# Side-chain swaps in a minibinder against a Polynucleobacter PqqD family protein

The binder covers a set of strands and neighboring loops on a PqqD family protein from Polynucleobacter. Much of this surface is nonpolar, with acidic residues alongside, and the 86-residue minibinder meets it with two helices.

Target sequence: MSNYYEINSPHVISESLGGETVIINLQTGTYHNLNGNSSRVWQALTRPVDLDTLVDAVRCAPPVQERPDLQRALAFFLESLLAQELVRIAIKPEQVESLDVIDLSSLELICESYTDMQDLLGLDPIHEVDPQAGWPNKIQTPPA

Starting binder sequence: SSEEEFLKIAKTYFRGIFEVLRQLYSFMKSNGFTSEKTIARFEKLRKKYLNQFLRDAKKKSEKVFKKLLKKLQKDVKKMMKDLLNQ

This is the structural model for those sequences.
Amino acid sequence: MSNYYEINSPHVISESLGGETVIINLQTGTYHNLNGNSSRVWQALTRPVDLDTLVDAVRCAPPVQERPDLQRALAFFLESLLAQELVRIAIKPEQVESLDVIDLSSLELICESYTDMQDLLGLDPIHEVDPQAGWPNKIQTPPA
Amino acid sequence: SSEEEFLKIAKTYFRGIFEVLRQLYSFMKSNGFTSEKTIARFEKLRKKYLNQFLRDAKKKSEKVFKKLLKKLQKDVKKMMKDLLNQ
């Protein structure tokens, strides 16, 4: 039994820019940047899809890529997205649809992950004043 | 639920922010404003608004998102004017 993956909506939202994708995970308080190759794979996850369907849809330059290499790269990428709660295990759809071709320039599938600098470092960046009004109980310690 | 409604609002404003950023990006590309300094200024602007969006999302308030989007629109207009006057 193969797993089906899909974007972890509505907690995960994304938008593309310049061929890359920015993802916000509202559950974990993180954001992420996908390179162009990862962005193209990400777009296929708007509906439930399994690894074999992704492998079948991928066409990678140079054009000769062995199926086990494609499978390993895509599986590693999917597991990374799952570990960060960007995707979830979906219920197998009653009607499995094929994907449009996914053209990749390489098997380099990159997801860079970030937290809010304020939360990560305990620092309050120089901004407009209003954040002070919104956190009285946790602000009783010195601003970080 | 009220959480589901807020998540829909967050998605709407996130899309709105990126619509404004895409307008600036397209303007830069079509006018050849692609120097290393200009790209760095764009990336700094993008990072500023992504960080603030994440902070504002914790407040669970549509009003805060609306204010953020309006401020981005002003900053983008200023950057476009600066680029045309260089």

Helix 1 lies along target residues P10 to G18 and reaches V22, I24 and L26, while helix 2 extends the coverage to G29, T30, Y31 and D116. All structures and binding effects here come from computed models, not from measurements. Each candidate is compared with the parent sequence, the best design up to that point. Swaps always refer to the binder.

## 1. R15K/F18M

In helix 1, binder R15 forms a salt bridge with target E15, and F18 rests against target E15, L17 and V22. Swapping both is expected to enhance affinity greatly, and this candidate becomes the parent sequence. K15 touches E15 without the bridge, M18 keeps the phenylalanine's partners, and binder F14 now reaches target V22. Flexible methionine may let the helix settle better, although neither swap is tested alone.

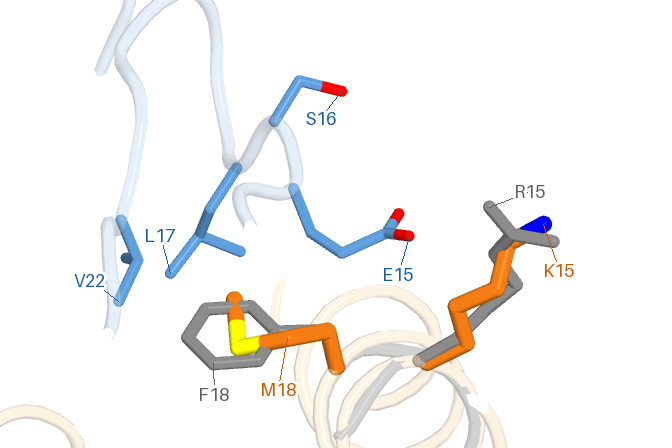
R15K/F18M beside target E15, S16, L17 and V22, with old side chains in gray, new ones in orange and target residues in blue. The close-ups each come from a single predicted structure, whose polar contacts are dashed; the text counts only contacts that most of the models share.

## 2. A57P/K58L

In helix 2, binder A57 grazes target L26, and K58 pairs with target D116. The candidate comes out far behind in the prediction. L58 finds no lasting partner, the binder shifts, and its R55 also loses D116. Proline probably distorts the helix, and removing the salt bridge may add to the cost.

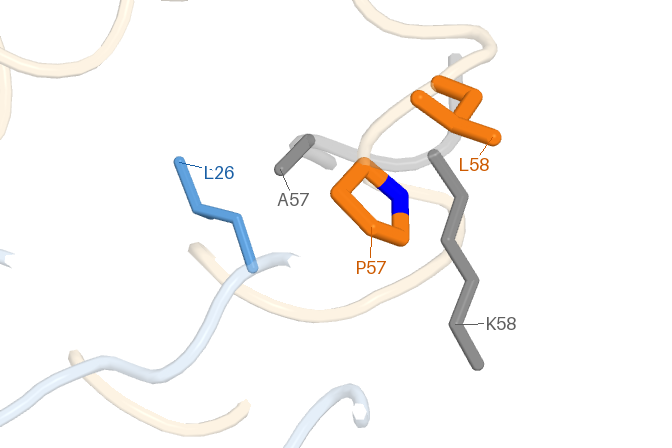
A57P/K58L, shown with target L26.

## 3. F14V/K29V

Binder F14 spans target I13, S14, E15, V22 and I24, whereas K29, further along helix 1, only brushes target G134. By the model, this variant is much less likely to bind. It cannot be placed reliably on the target. Loss of the broad aromatic ring is the likelier cause, though the two swaps are not separated.

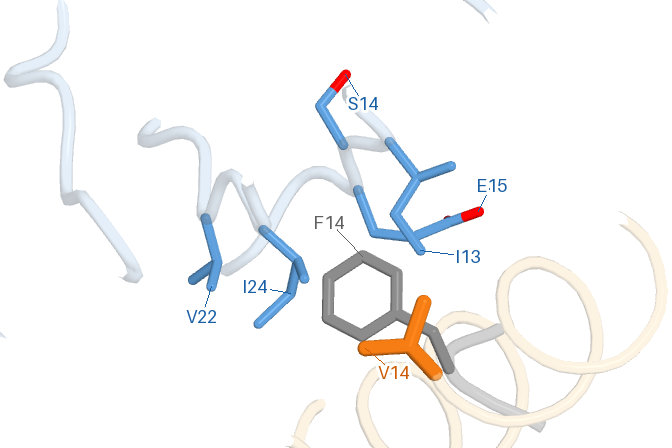
F14V among target I13, S14, E15, V22 and I24.

## 4. L54W

Binder L54, in helix 2, nestles against target I24, G29, T30 and Y31. Tryptophan here is computed to be highly unfavorable. No dependable bound arrangement emerges, which suggests that the indole is too bulky for the space leucine occupies.

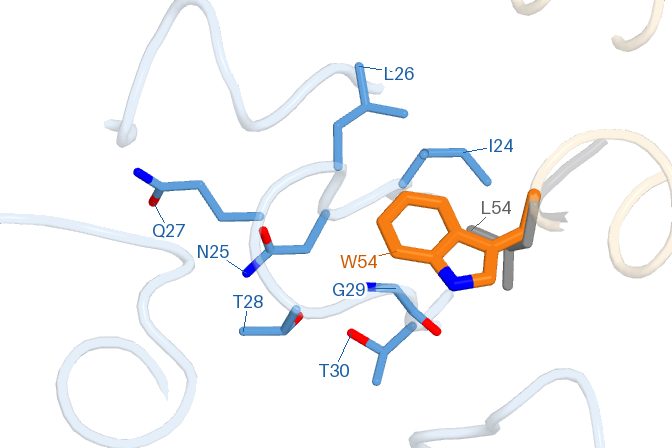
L54W beside the target segment from I24 to T30.

## 5. R46K

Binder R46, in helix 2, makes only glancing contact with target L17, V22, N33 and H127. The lysine variant is expected to be a stronger binder and is carried forward. K46 forms a hydrogen bond with target N33. The shorter side chain keeps the positive charge and may present its tip better to that amide.

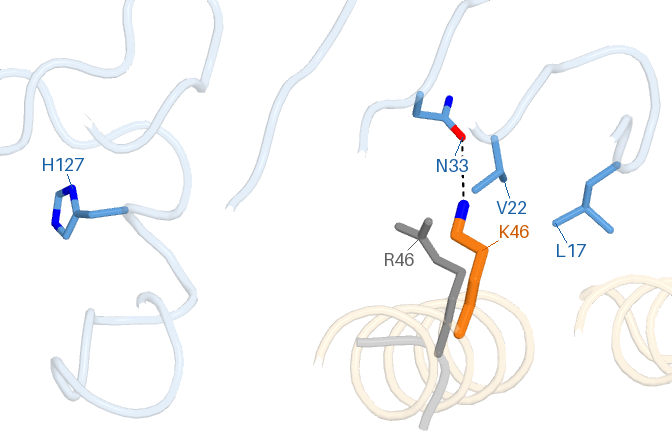
R46K with target L17, V22, N33 and H127.

## 6. L21K/R55K

Binder L21, in helix 1, skims target L17, while R55, in helix 2, leans on target D116 and forms a salt bridge with D119. The double swap is expected to reduce affinity sharply. The model finds no convincing complex. A charge beside nonpolar L17 could be costly, as could losing arginine's reach toward the aspartates.

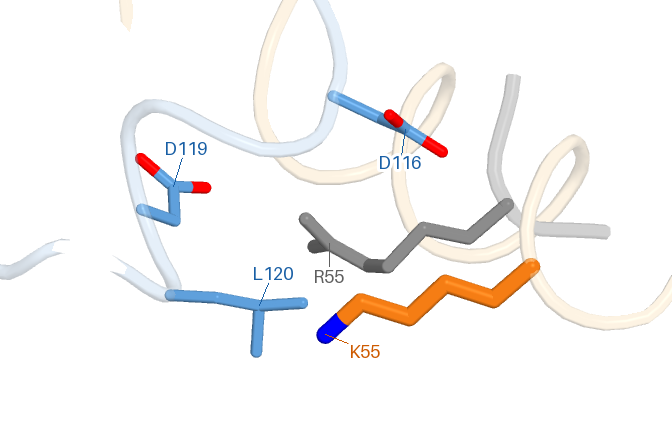
R55K near target D116, D119 and L120.

## 7. L50F/R55K

In helix 2, binder L50 sits against target V22 and Y31, and R55 engages target D116 and D119. This candidate is expected to be a much weaker binder. F50 retains both partners, but the binder moves, K55 scarcely reaches D116, and K46 loses its bond to target N33. The larger ring may displace the helix, although R55K, shared with candidate 6, could also be responsible.

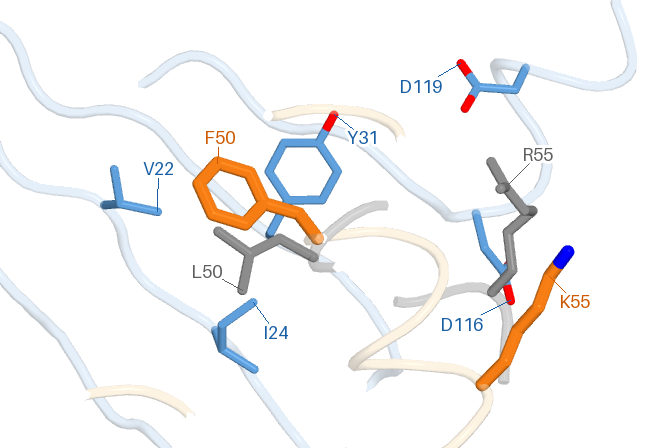
L50F/R55K with target V22, I24, Y31, D116 and D119.

## 8. L50E

Binder L50, which covers target V22 and Y31, now changes alone. The prediction puts glutamate far behind leucine. The variant has no well-defined placement, plausibly because a carboxylate must shed water to lie on this largely nonpolar patch and gains little in return.

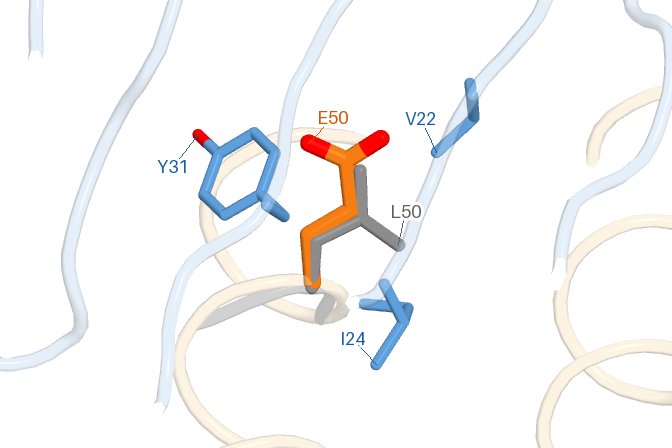
L50E facing target V22, I24 and Y31.

## 9. M18N

Binder M18 contacts target E15, L17 and V22 from helix 1. Asparagine is computed to be roughly neutral, and the parent sequence keeps methionine. N18 touches only E15, and binder Y25 leaves target L17. However, binder L21 and K46 move against L17, and N51 meets target Y31, which may offset the losses.

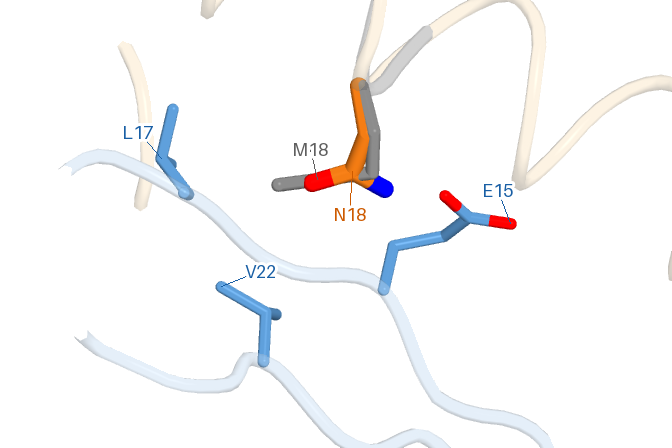
M18N with target E15, L17 and V22.

## 10. A10Y/F14V

In helix 1, binder A10 lies at the fringe of target I13 and L26, while F14 covers target I13 through E15, V22 and I24. The pair is computed to be strongly unfavorable. Y10 reaches L26, but V14 retains only I13 and I24. The binder repositions, bringing its K47 onto target Y31 and Y114 and taking its L54 off I24. As in candidate 3, valine seems too small to replace the ring, though the tyrosine may contribute.

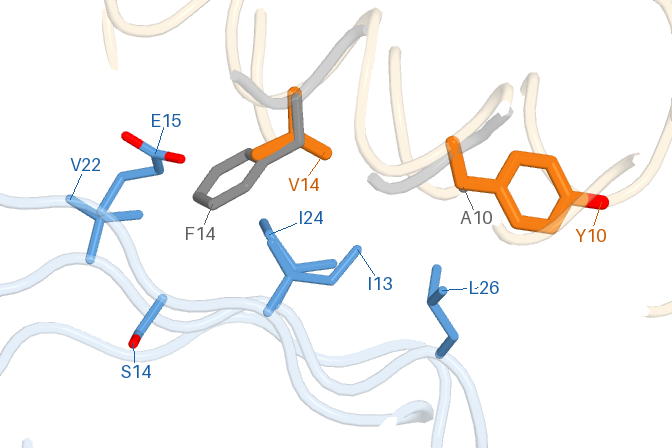
A10Y/F14V with target I13, S14, E15, V22, I24 and L26.

## 11. K11E/K15R

Along helix 1, binder K11 lies against target I13, and K15 against target E15. The candidate comes out ahead in the prediction and becomes the parent sequence. E11 keeps the I13 contact and R15 restores the salt bridge to E15, although binder K46 loses its bond to target N33. The bridge may explain the gain, perhaps with E11 steadying the arginine from one helical turn away, but the swaps cannot be credited separately.

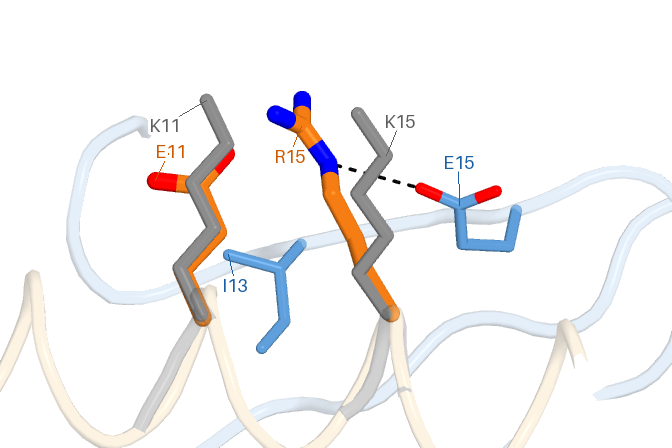
K11E/K15R beside target I13 and E15.

## 12. L7R/R55E

Binder L7, early in helix 1, touches target loop residues P10 and H11. Binder R55 now rests on target P125 and D116, forming a salt bridge with the latter. The model makes this variant less likely to bind. R7 keeps only P10, and E55 brings a negative charge close to D116. The binder shifts, with its N51 leaving D116 and its K58 pairing with it. Charge repulsion is a plausible cost, alongside the lost H11 contact.

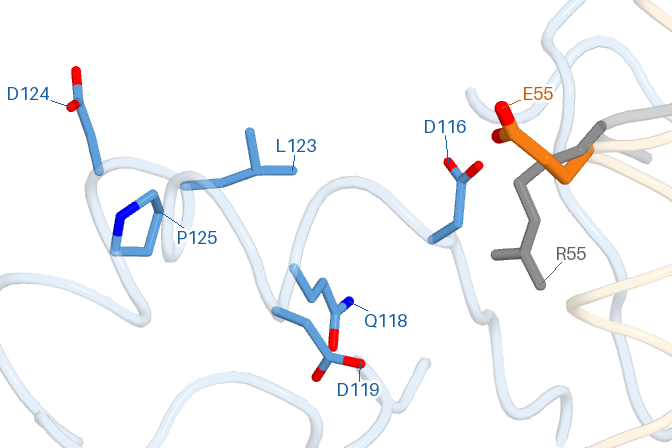
R55E near target D116, Q118, D119, L123, D124 and P125.

## 13. L21I

Binder L21 makes marginal contact with target L17. Isoleucine leaves predicted affinity about the same and is not kept. I21 sits more fully on L17, and in a shifted arrangement binder Y25 hydrogen-bonds to the backbone of target G134, while binder M28 and T34 meet target W135. The added contacts do not explain the level result.

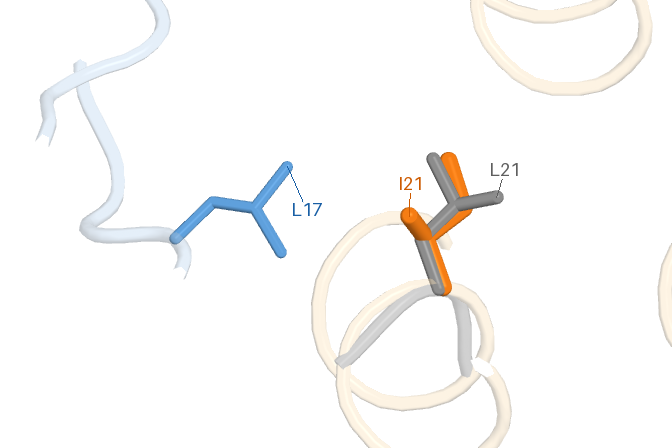
L21I next to target L17.

## 14. A57R

Binder A57 is just within reach of target L26. The arginine variant comes out about even in the prediction, so alanine stays. R57 lies along L26, hydrogen-bonds to its backbone and forms a salt bridge with target D116. As the binder shifts, its L7 and A10 meet L26 and its K46 regains target N33, but N51 loses its contact with D116 and R55 its salt bridge. The new interactions may largely replace old ones.

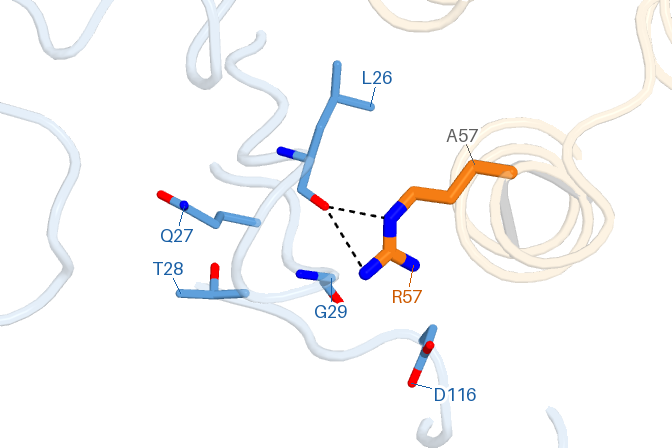
A57R with target L26, Q27, T28, G29 and D116.

## 15. L54H

Binder L54 fills the site lined by target I24, G29, T30 and Y31. Histidine is expected to reduce affinity greatly. H54 keeps I24 and G29 and hydrogen-bonds to the G29 backbone, but gives up T30 and Y31. Elsewhere, binder L7 and A10 gain target L26, K46 gains target L17, and N51 loses target D116. A flat, polar ring apparently fits this site less well than branched leucine.

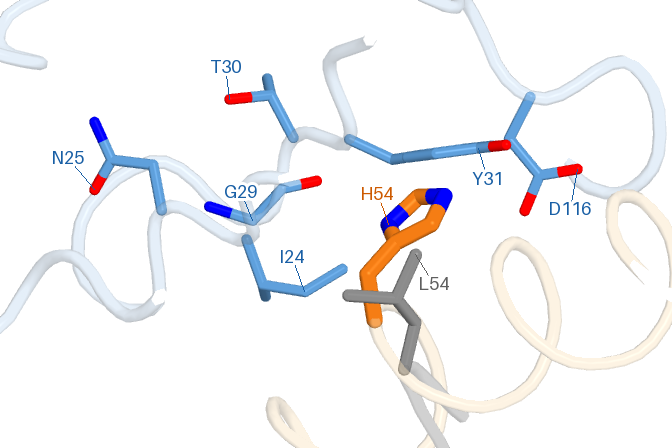
L54H among target I24, N25, G29, T30, Y31 and D116.

## 16. F14L/L54M

Binder F14 and L54 converge on target I24 from different helices, the former also covering I13 through E15 and V22, the latter G29 through Y31. The variant is expected to be a far weaker binder. Its position on the target is unresolved. Both replacements are nonpolar, so shape probably matters at one or both positions.

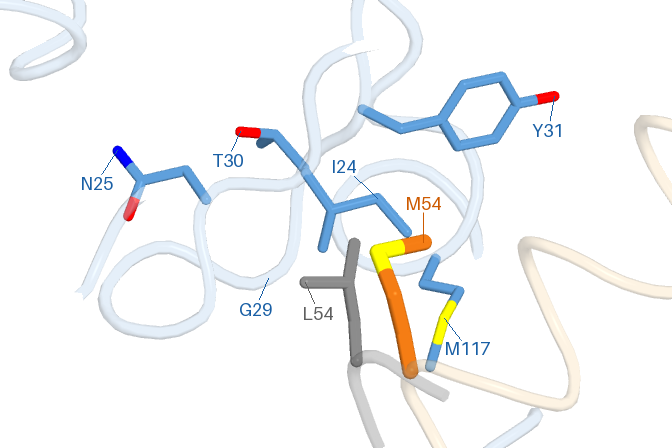
L54M with target I24, N25, G29, T30, Y31 and M117.

## The final design and what the target favors

Candidate 11 is the best design overall and differs from the start by K11E/F18M/R46K. It comes out far ahead of the starting binder in the prediction, and its interface is modelled with confidence.

Final binder sequence: SSEEEFLKIAETYFRGIMEVLRQLYSFMKSNGFTSEKTIARFEKLKKKYLNQFLRDAKKKSEKVFKKLLKKLQKDVKKMMKDLLNQ

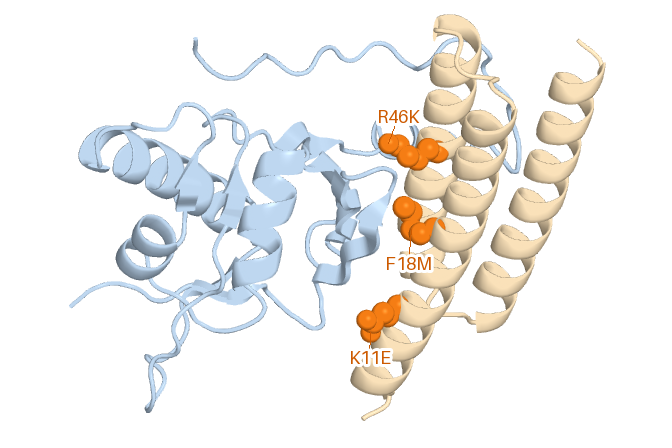
The whole final complex, with the target in pale blue, the binder in pale orange and the side chains of K11E/F18M/R46K as orange spheres.

The predictions favor a closely fitted nonpolar center: aromatic binder F14 over target I13, V22 and I24, L50 against target V22 and Y31, and L54 against target I24 and G29 through Y31. Evidence is most direct at binder position 54, where tryptophan and histidine each fall far behind, and at 50, where glutamate does. Every candidate with a smaller residue at 14 also ranks far lower, though each carries a second swap.

Around this center, the favored design sets arginines against acids, with binder R15 and R22 at target E15 and R55 at target D116, while binder Y25 and F42 cover target L17. Lysine is preferred to arginine at binder position 46. Positions 18, 21 and 57 tolerate asparagine, isoleucine and arginine respectively, without predicted gain. The predictions argue against extra bulk or polarity in the center and, less directly because the swaps are paired, against proline within helix 2 or an acidic side chain facing target D116.